# Engineering a nanobody against calcium-regulated heat-stable protein 1

The target is the cold-shock domain of human calcium-regulated heat-stable protein 1.

Target sequence: VYKGVCKCFCRSKGHGFITPADGGPDIFLHISDVEGEYVPVEGDEVTYKMCSIPPKNEKLQAVEVVIT

Starting nanobody, numbered sequentially rather than by an antibody scheme: EVQLVESGGGVVQPGGSLRLSCAASGFTFDLYVMYWYRQAAGIERELIAAIKRSGRTKYVDSVKGRFTISRDNSENTMYLQMNSLRAEDTGLYYCARLNDYPRDLWEPSEADVSWGQGTLVTVSS

Predicted complex (target, then binder):
Amino acid sequence: VYKGVCKCFCRSKGHGFITPADGGPDIFLHISDVEGEYVPVEGDEVTYKMCSIPPKNEKLQAVEVVIT
Amino acid sequence: EVQLVESGGGVVQPGGSLRLSCAASGFTFDLYVMYWYRQAAGIERELIAAIKRSGRTKYVDSVKGRFTISRDNSENTMYLQMNSLRAEDTGLYYCARLNDYPRDLWEPSEADVSWGQGTLVTVSS
């Protein structure tokens, strides 16, 4: 489980990015991978796991995202 | 142009059932969170059910166990199965499409959704 902060979230498209707490590149976040009824906004602290993005599996995205 | 057309409303006795449909066009249906609302005379519209893109659902307590929201993405249609109807269920039923994700999916503003025209459900003996 990783920690990070929501960097941005596009309300009309339903996706955004997380800045990892431990550094490294921003991680893609889609609303369908967010647990619960709340929608991330810039500045939210989150926990997440990482998953390869199909079909090529060359990039990572956040899954099981929980707003803390 | 986004179009949402509700149908299936009518007059039914208490304890009866109705199935409402919402035919959607003008957008990619399976990408959107969809809602059912209802409005009794003299009252603000009430969110009663939601269905996410994944198919997961949520209901207001007054309809849990009696109403079932569902979607058929191949037919671009959302449904509301209403069982064990009561007089207090009488009202105009609207489907809605979520346009902009609110902070709480269960509390979208009216500006965050596109509305249908409504279908009337009357529960009376």

All structures and outcomes below are computed from a structural model, so they are plausible but untested by experiment.

## 1. D100->Q and Y101->D

The first variant removes a charge at position 100 of the nanobody's CDR3 and replaces the neighbouring aromatic ring with an acid. The starting design, our first parent, has no reliable placement on the target, so the old contacts are unknown.

The variant is probably a poorer predicted binder and is set aside. It cannot be placed either, leaving no contacts to explain the result.

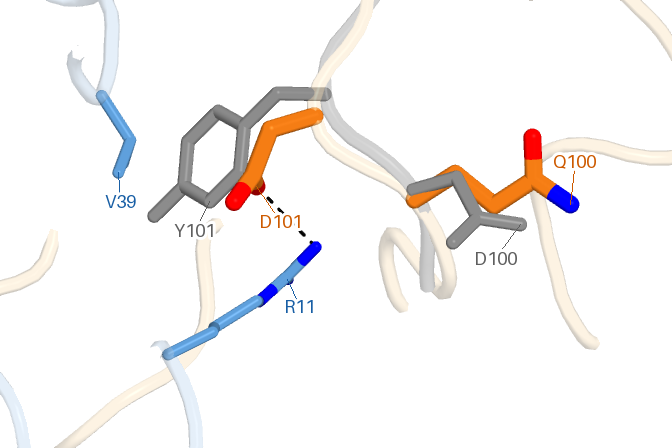
Y101->D and D100->Q near target R11 and V39, with the old binder laid onto the new pose, old side chains in gray, new ones in orange and target residues in blue. Each close-up shows one of several predicted models, with close polar atoms joined by dashes; the discussion ignores those that don't recur across predictions.

## 2. D104->S

A small, neutral serine replaces D104 in CDR3, whose contacts are likewise unknown. Predicted binding is about the same, and the parent stays. The binding mode remains uncertain, suggesting that removing this charge is not enough.

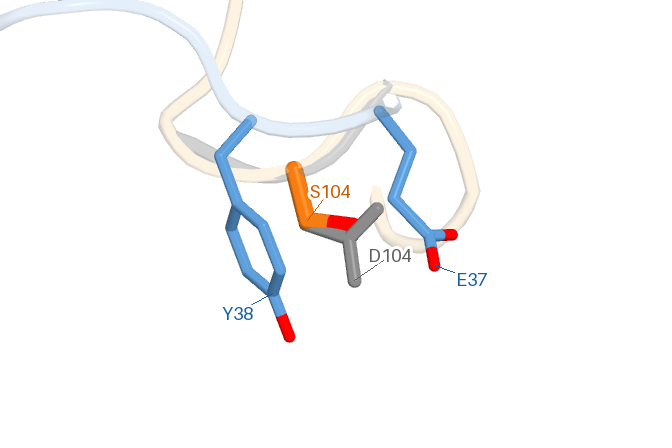
D104->S beside target E37 and Y38.

## 3. K52->R and D104->W

This variant keeps a positive charge at position 52 in CDR2 and puts a large aromatic ring at 104. Neither old residue has assignable contacts.

The result is a better predicted binder, which becomes the parent. In a now well-defined complex, R52 hydrogen-bonds to the backbone of target G36, while W104 lies against target E37 and Y38 and hydrogen-bonds to E37. Trading an acid for a ring beside a glutamate plausibly relieves repulsion and adds packing, but neither mutation can take sole credit.

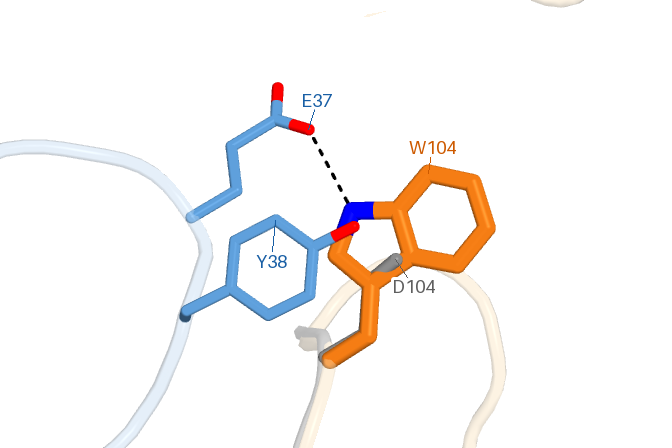
D104->W beside target E37 and Y38.

## 4. N99->R and L105->I

In the parent's CDR3, N99 only grazes target R11 and S12. L105 rests against target E37 and V39 and shares a main-chain hydrogen bond with E37.

Mutating both gives a far poorer predicted binder with no dependable placement, and it is dropped. Isoleucine branches close to the backbone and may disturb that bond, or the new arginine may repel target R11.

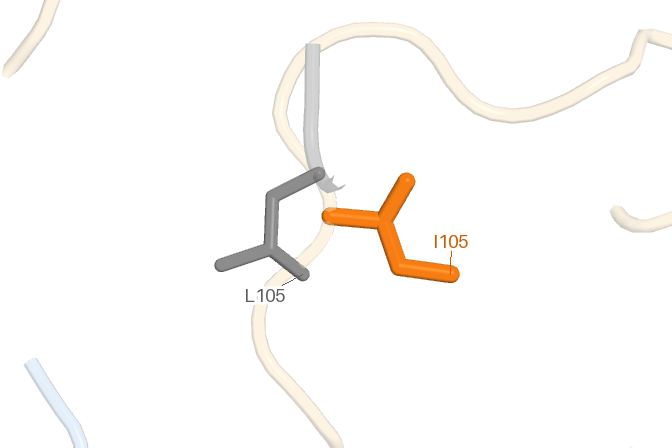
L105->I, with the old binder laid onto the new pose and no target residue near enough to draw.

## 5. R52->Y

Tyrosine replaces the arginine that hydrogen-bonds to the backbone of target G36. The variant is neither a better nor a poorer predicted binder, so R52 stays.

Y52 only brushes target E37. The nanobody's R56 gains packing and a salt bridge with that glutamate, and its P102 backbone bonds to target R11. Meanwhile, R11 loses packing with nanobody D100 and a salt bridge with nanobody D112. These gains and losses may cancel.

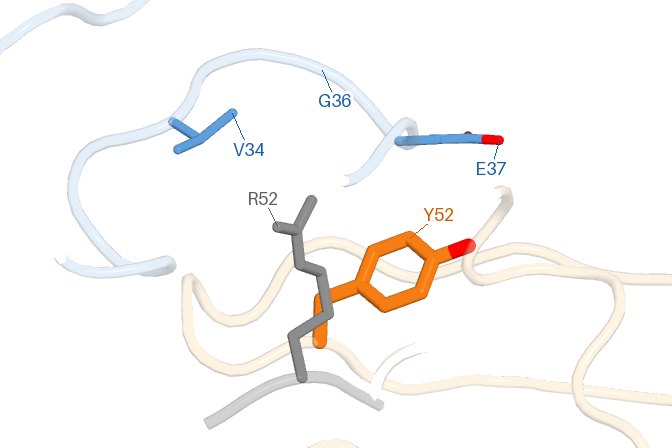
R52->Y near target V34, G36 and E37.

## 6. R52->S and V113->L

Here serine replaces R52, the partner of target G36. Leucine enlarges V113, a CDR3 residue with no persistent target contact.

This pair makes a far poorer predicted binder and is rejected. The complex is no longer well defined. Since variant 5 tolerates losing the arginine, the missing G36 bond alone is an unlikely cause. Either new residue might alter how the loops are supported.

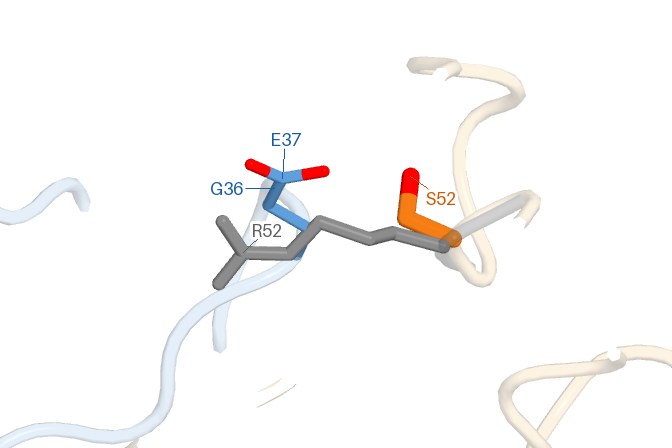
R52->S near target G36 and E37, with the old binder laid onto the new pose.

## 7. F29->S, L31->D, W104->N and E107->R

F29 and L31 in CDR1 and E107 in CDR3 make no lasting contact with the target. W104 covers target E37 and Y38 and hydrogen-bonds to E37.

Predicted binding is essentially unchanged, and the parent is kept. N104 touches only target Y38, and R52 loses its bond to target G36. In possible compensation, D31 packs against and hydrogen-bonds to target H30, and nanobody R103 gains contact with Y38.

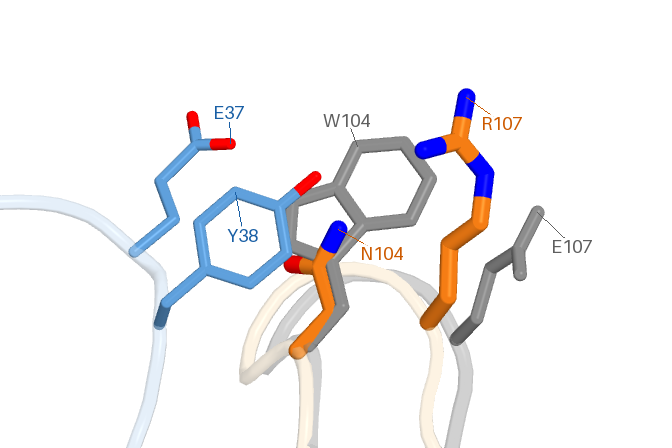
W104->N and E107->R with target E37 and Y38.

## 8. W104->S and A111->S

Serines replace W104, which lies on target E37 and Y38, and A111, a CDR3 residue without a steady target partner. The variant is a comparable predicted binder and is not adopted.

S104 retains contact with Y38 alone, so the ring appears dispensable here. Because the same serine brings no gain in variant 2, its surroundings, perhaps R52, seem to matter.

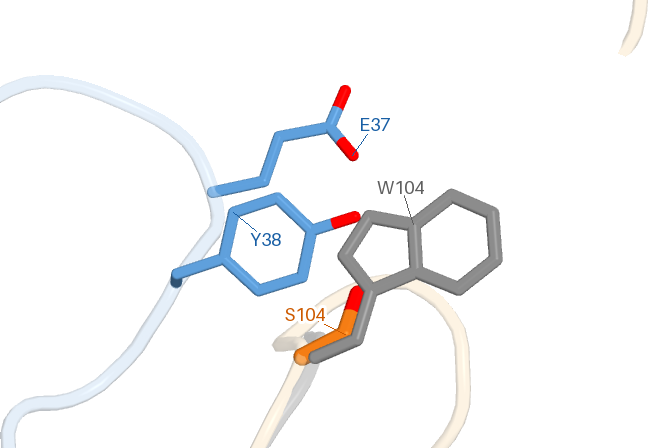
W104->S beside target E37 and Y38.

## 9. R103->L

R103 in CDR3 pairs its backbone with that of target V39 and makes a further hydrogen bond to the V39 backbone. It also leans on target V41 and forms a salt bridge with target D44.

This single mutation yields a far poorer predicted binder with no reliable placement, so R103 stays. Leucine offers neither charge nor side-chain hydrogen bonds, suggesting that the arginine's polar contacts anchor the loop.

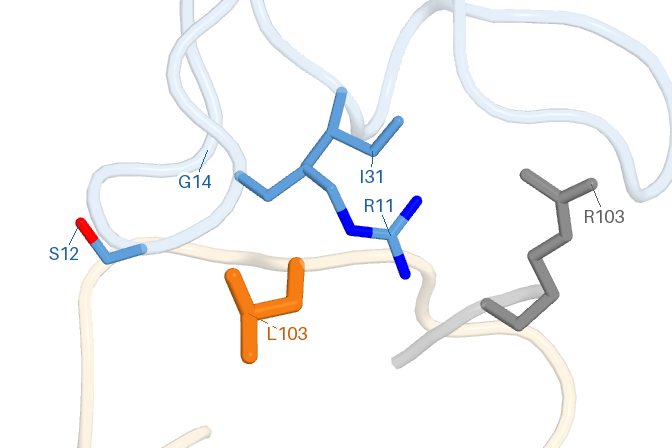
R103->L with target R11, S12, G14 and I31, the old binder laid onto the new pose.

## 10. K58->H and R103->I

K58 in CDR2 packs against target E37 and forms a salt bridge with it, while R103 engages target V39, V41 and D44.

The double mutant is a far poorer predicted binder and is discarded. Its position on the target is uncertain. Like leucine, isoleucine cannot pair with D44, which may be explanation enough, though losing the lysine could contribute.

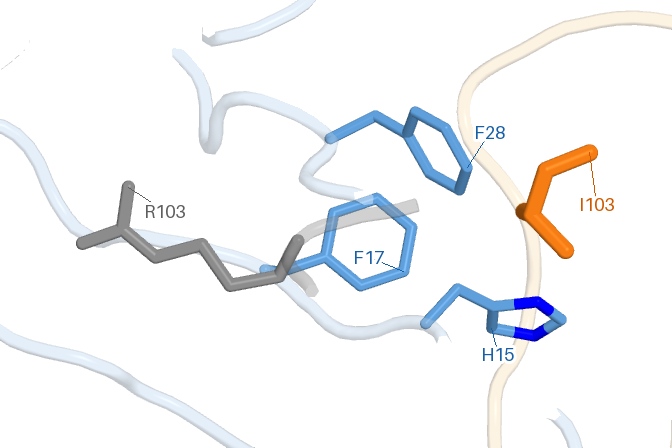
R103->I with target H15, F17 and F28, the old binder laid onto the new pose.

## 11. Y32->R, R52->T, N99->L and W104->S

These mutations span all three CDRs. Y32 has no regular target contact, R52 bonds to target G36, N99 skims target R11 and S12, and W104 covers target E37 and Y38.

A far poorer predicted binder results, and the parent stands. Without a defined complex, contacts cannot identify the cause. W104->S is tolerated in variant 8, whereas both variants that alter N99 fare badly, making that position a suspect.

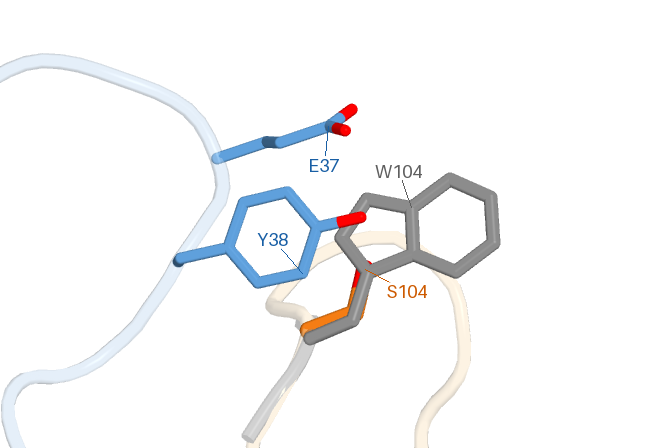
W104->S with target E37 and Y38.

## 12. W104->F

Phenylalanine keeps a ring where tryptophan meets target E37 and Y38, but lacks the NH that can bond to E37.

The variant is a better predicted binder and becomes the parent. F104 packs against both residues without a hydrogen bond. The smaller ring may simply fit better, and an exposed hydrogen bond often adds little because water competes for it.

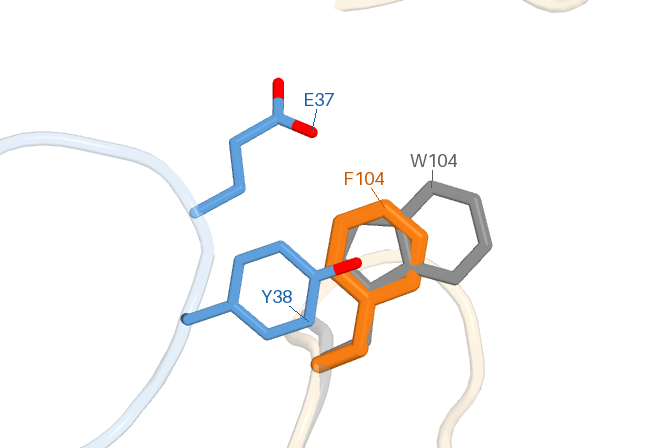
W104->F beside target E37 and Y38.

## 13. R52->N, Y101->L, P102->Y and R103->L

Y101 uses its backbone to hydrogen-bond with target R11 and nestles among target R11, G14, I31 and V39. P102 lightly touches target R11 and V39. R52 bonds to target G36, and R103 holds target V39, V41 and D44.

Replacing all four produces a far poorer predicted binder, which cannot be placed reliably and is dropped. R103->L does this by itself, so the other mutations cannot be judged.

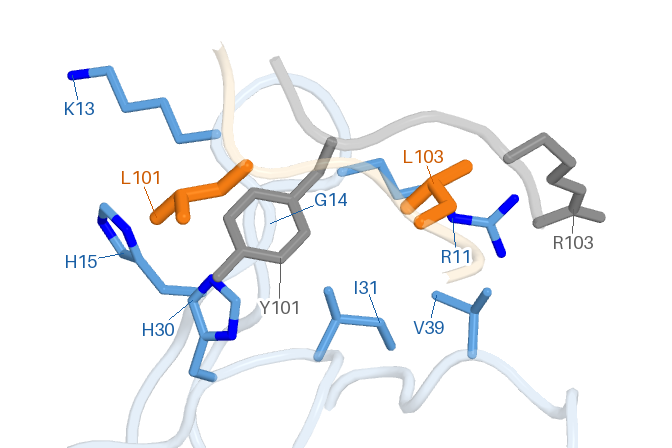
Y101->L and R103->L with target residues including R11, G14, I31 and V39, the old binder laid onto the new pose.

## 14. F29->S, Y32->Q, R52->K and D100->Q

F29 and Y32 in CDR1 lack steady target contacts. R52, which reverts to lysine here, bonds to target G36, and D100 rests against target R11.

Together these mutations give a better predicted binder, and all four pass into the new parent. K52 and Q100 preserve the old contacts, S29 still has none, and Q32 grazes target H30, I31 and S32. Target E37 gains a salt bridge with nanobody R56, plus packing and a hydrogen bond with nanobody W106, while losing its packing with K58 of CDR2. Fuller engagement of E37 may explain the gain, but no single mutation is isolated.

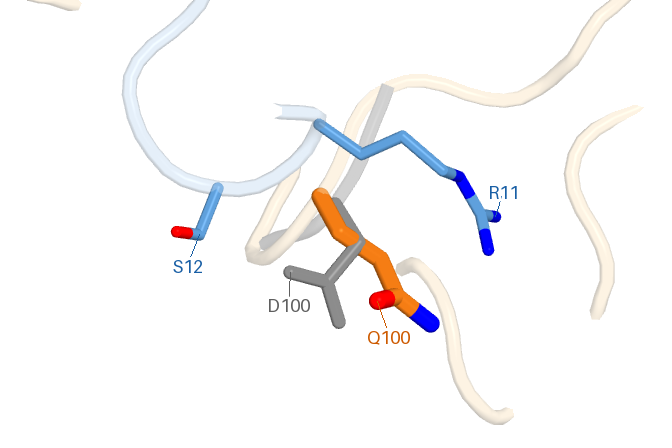
D100->Q beside target R11 and S12.

## 15. Q32->L, R56->K, Q100->T and F104->Y

In the parent, Q32 skims target H30 to S32, and R56 forms a salt bridge with target E37. Q100 touches target R11, and F104 covers target E37 and Y38.

As a predicted binder the variant roughly matches the parent, which is retained. L32 packs against target I31, K56 and T100 preserve the old contacts, and Y104 adds a hydrogen bond to E37. Loss of the salt bridge between nanobody D112 and target R11 may offset the additions.

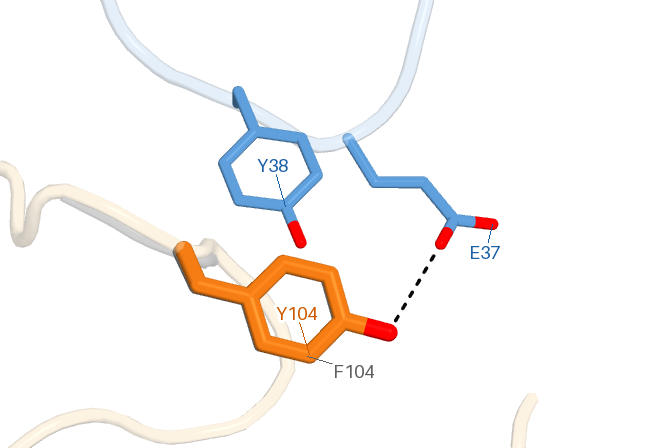
F104->Y beside target E37 and Y38.

## 16. Q100->Y and F104->Y

Tyrosines replace Q100, which touches target R11, and F104, which lies on target E37 and Y38. Predicted binding hardly moves, and neither mutation is kept.

Y100 reaches target S12 as well as R11, Y104 again bonds to E37, and nanobody Q32 settles against target I31 and S32. However, nanobody R56 loses its salt bridge to E37, so this may be another even trade.

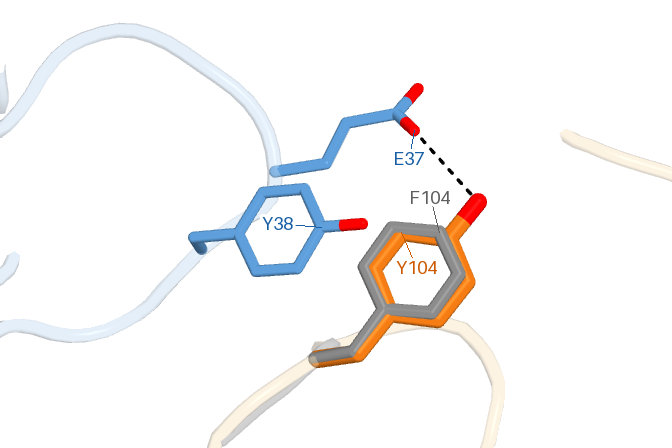
F104->Y with target E37 and Y38.

## 17. K52->N

A shorter, neutral asparagine replaces the lysine that bonds to the backbone of target G36. The variant is about as good a predicted binder as the parent, which remains in place.

N52 makes no persistent target contact, while nanobody Q32 gains packing with target I31. As in variant 5, the G36 bond appears replaceable.

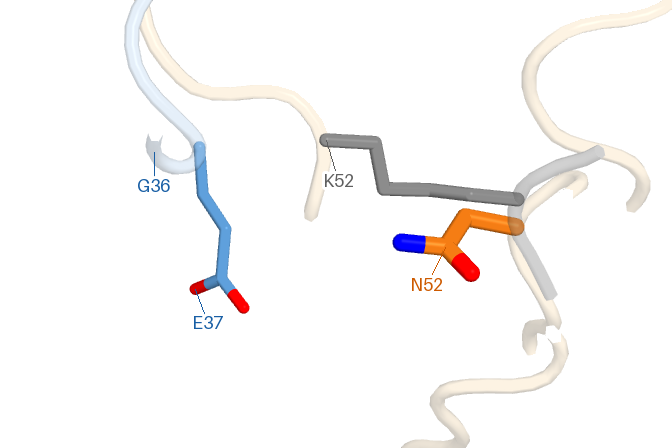
K52->N near target G36 and E37.

## The resulting design

Variant 14 is the best design overall, a far better predicted binder than the start, although its modelled interface is only moderately certain. Its net mutations are F29->S, Y32->Q, D100->Q and D104->F.

Final sequence: EVQLVESGGGVVQPGGSLRLSCAASGFTSDLQVMYWYRQAAGIERELIAAIKRSGRTKYVDSVKGRFTISRDNSENTMYLQMNSLRAEDTGLYYCARLNQYPRFLWEPSEADVSWGQGTLVTVSS

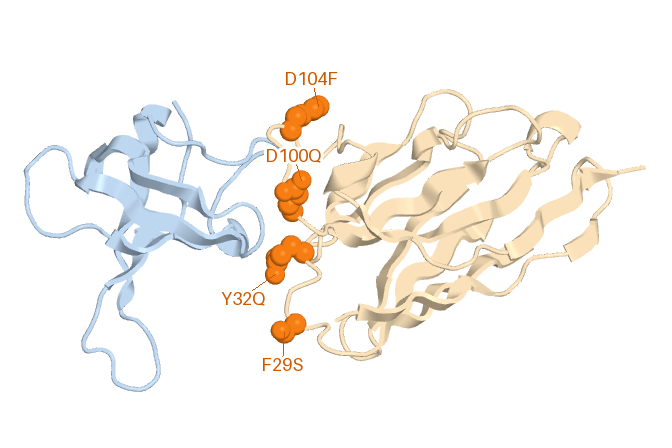
The whole final complex, with the target in pale blue, the binder in pale orange and side chains that differ from the start as orange spheres.

## What this target wants from a binder

The predictions favor a CDR3 that pairs its backbone with the target's loops: nanobody Y101 with target R11, R103 with target V39, and L105 with target E37. The clearest side-chain preference is arginine at 103, which also reaches target D44. Y101 and L105 supply hydrophobic packing around V39, though neither is tested alone. At 104, against target E37 and Y38, phenylalanine is favored over tryptophan, and variants carrying tyrosine do about as well as those with phenylalanine.

Around this core, the modelled interface uses complementary partners: a positive residue at nanobody position 56 and W106 meet target E37, while nanobody D112 meets target R11. Nanobody positions 32, 52 and 100 each accept several side chains, and extra contacts there do not guarantee better predicted binding.

Above all, the predictions argue against an aliphatic residue at 103. They also suggest caution with nanobody N99, Y101, L105 and V113, which change only in poorer variants, though always alongside other mutations.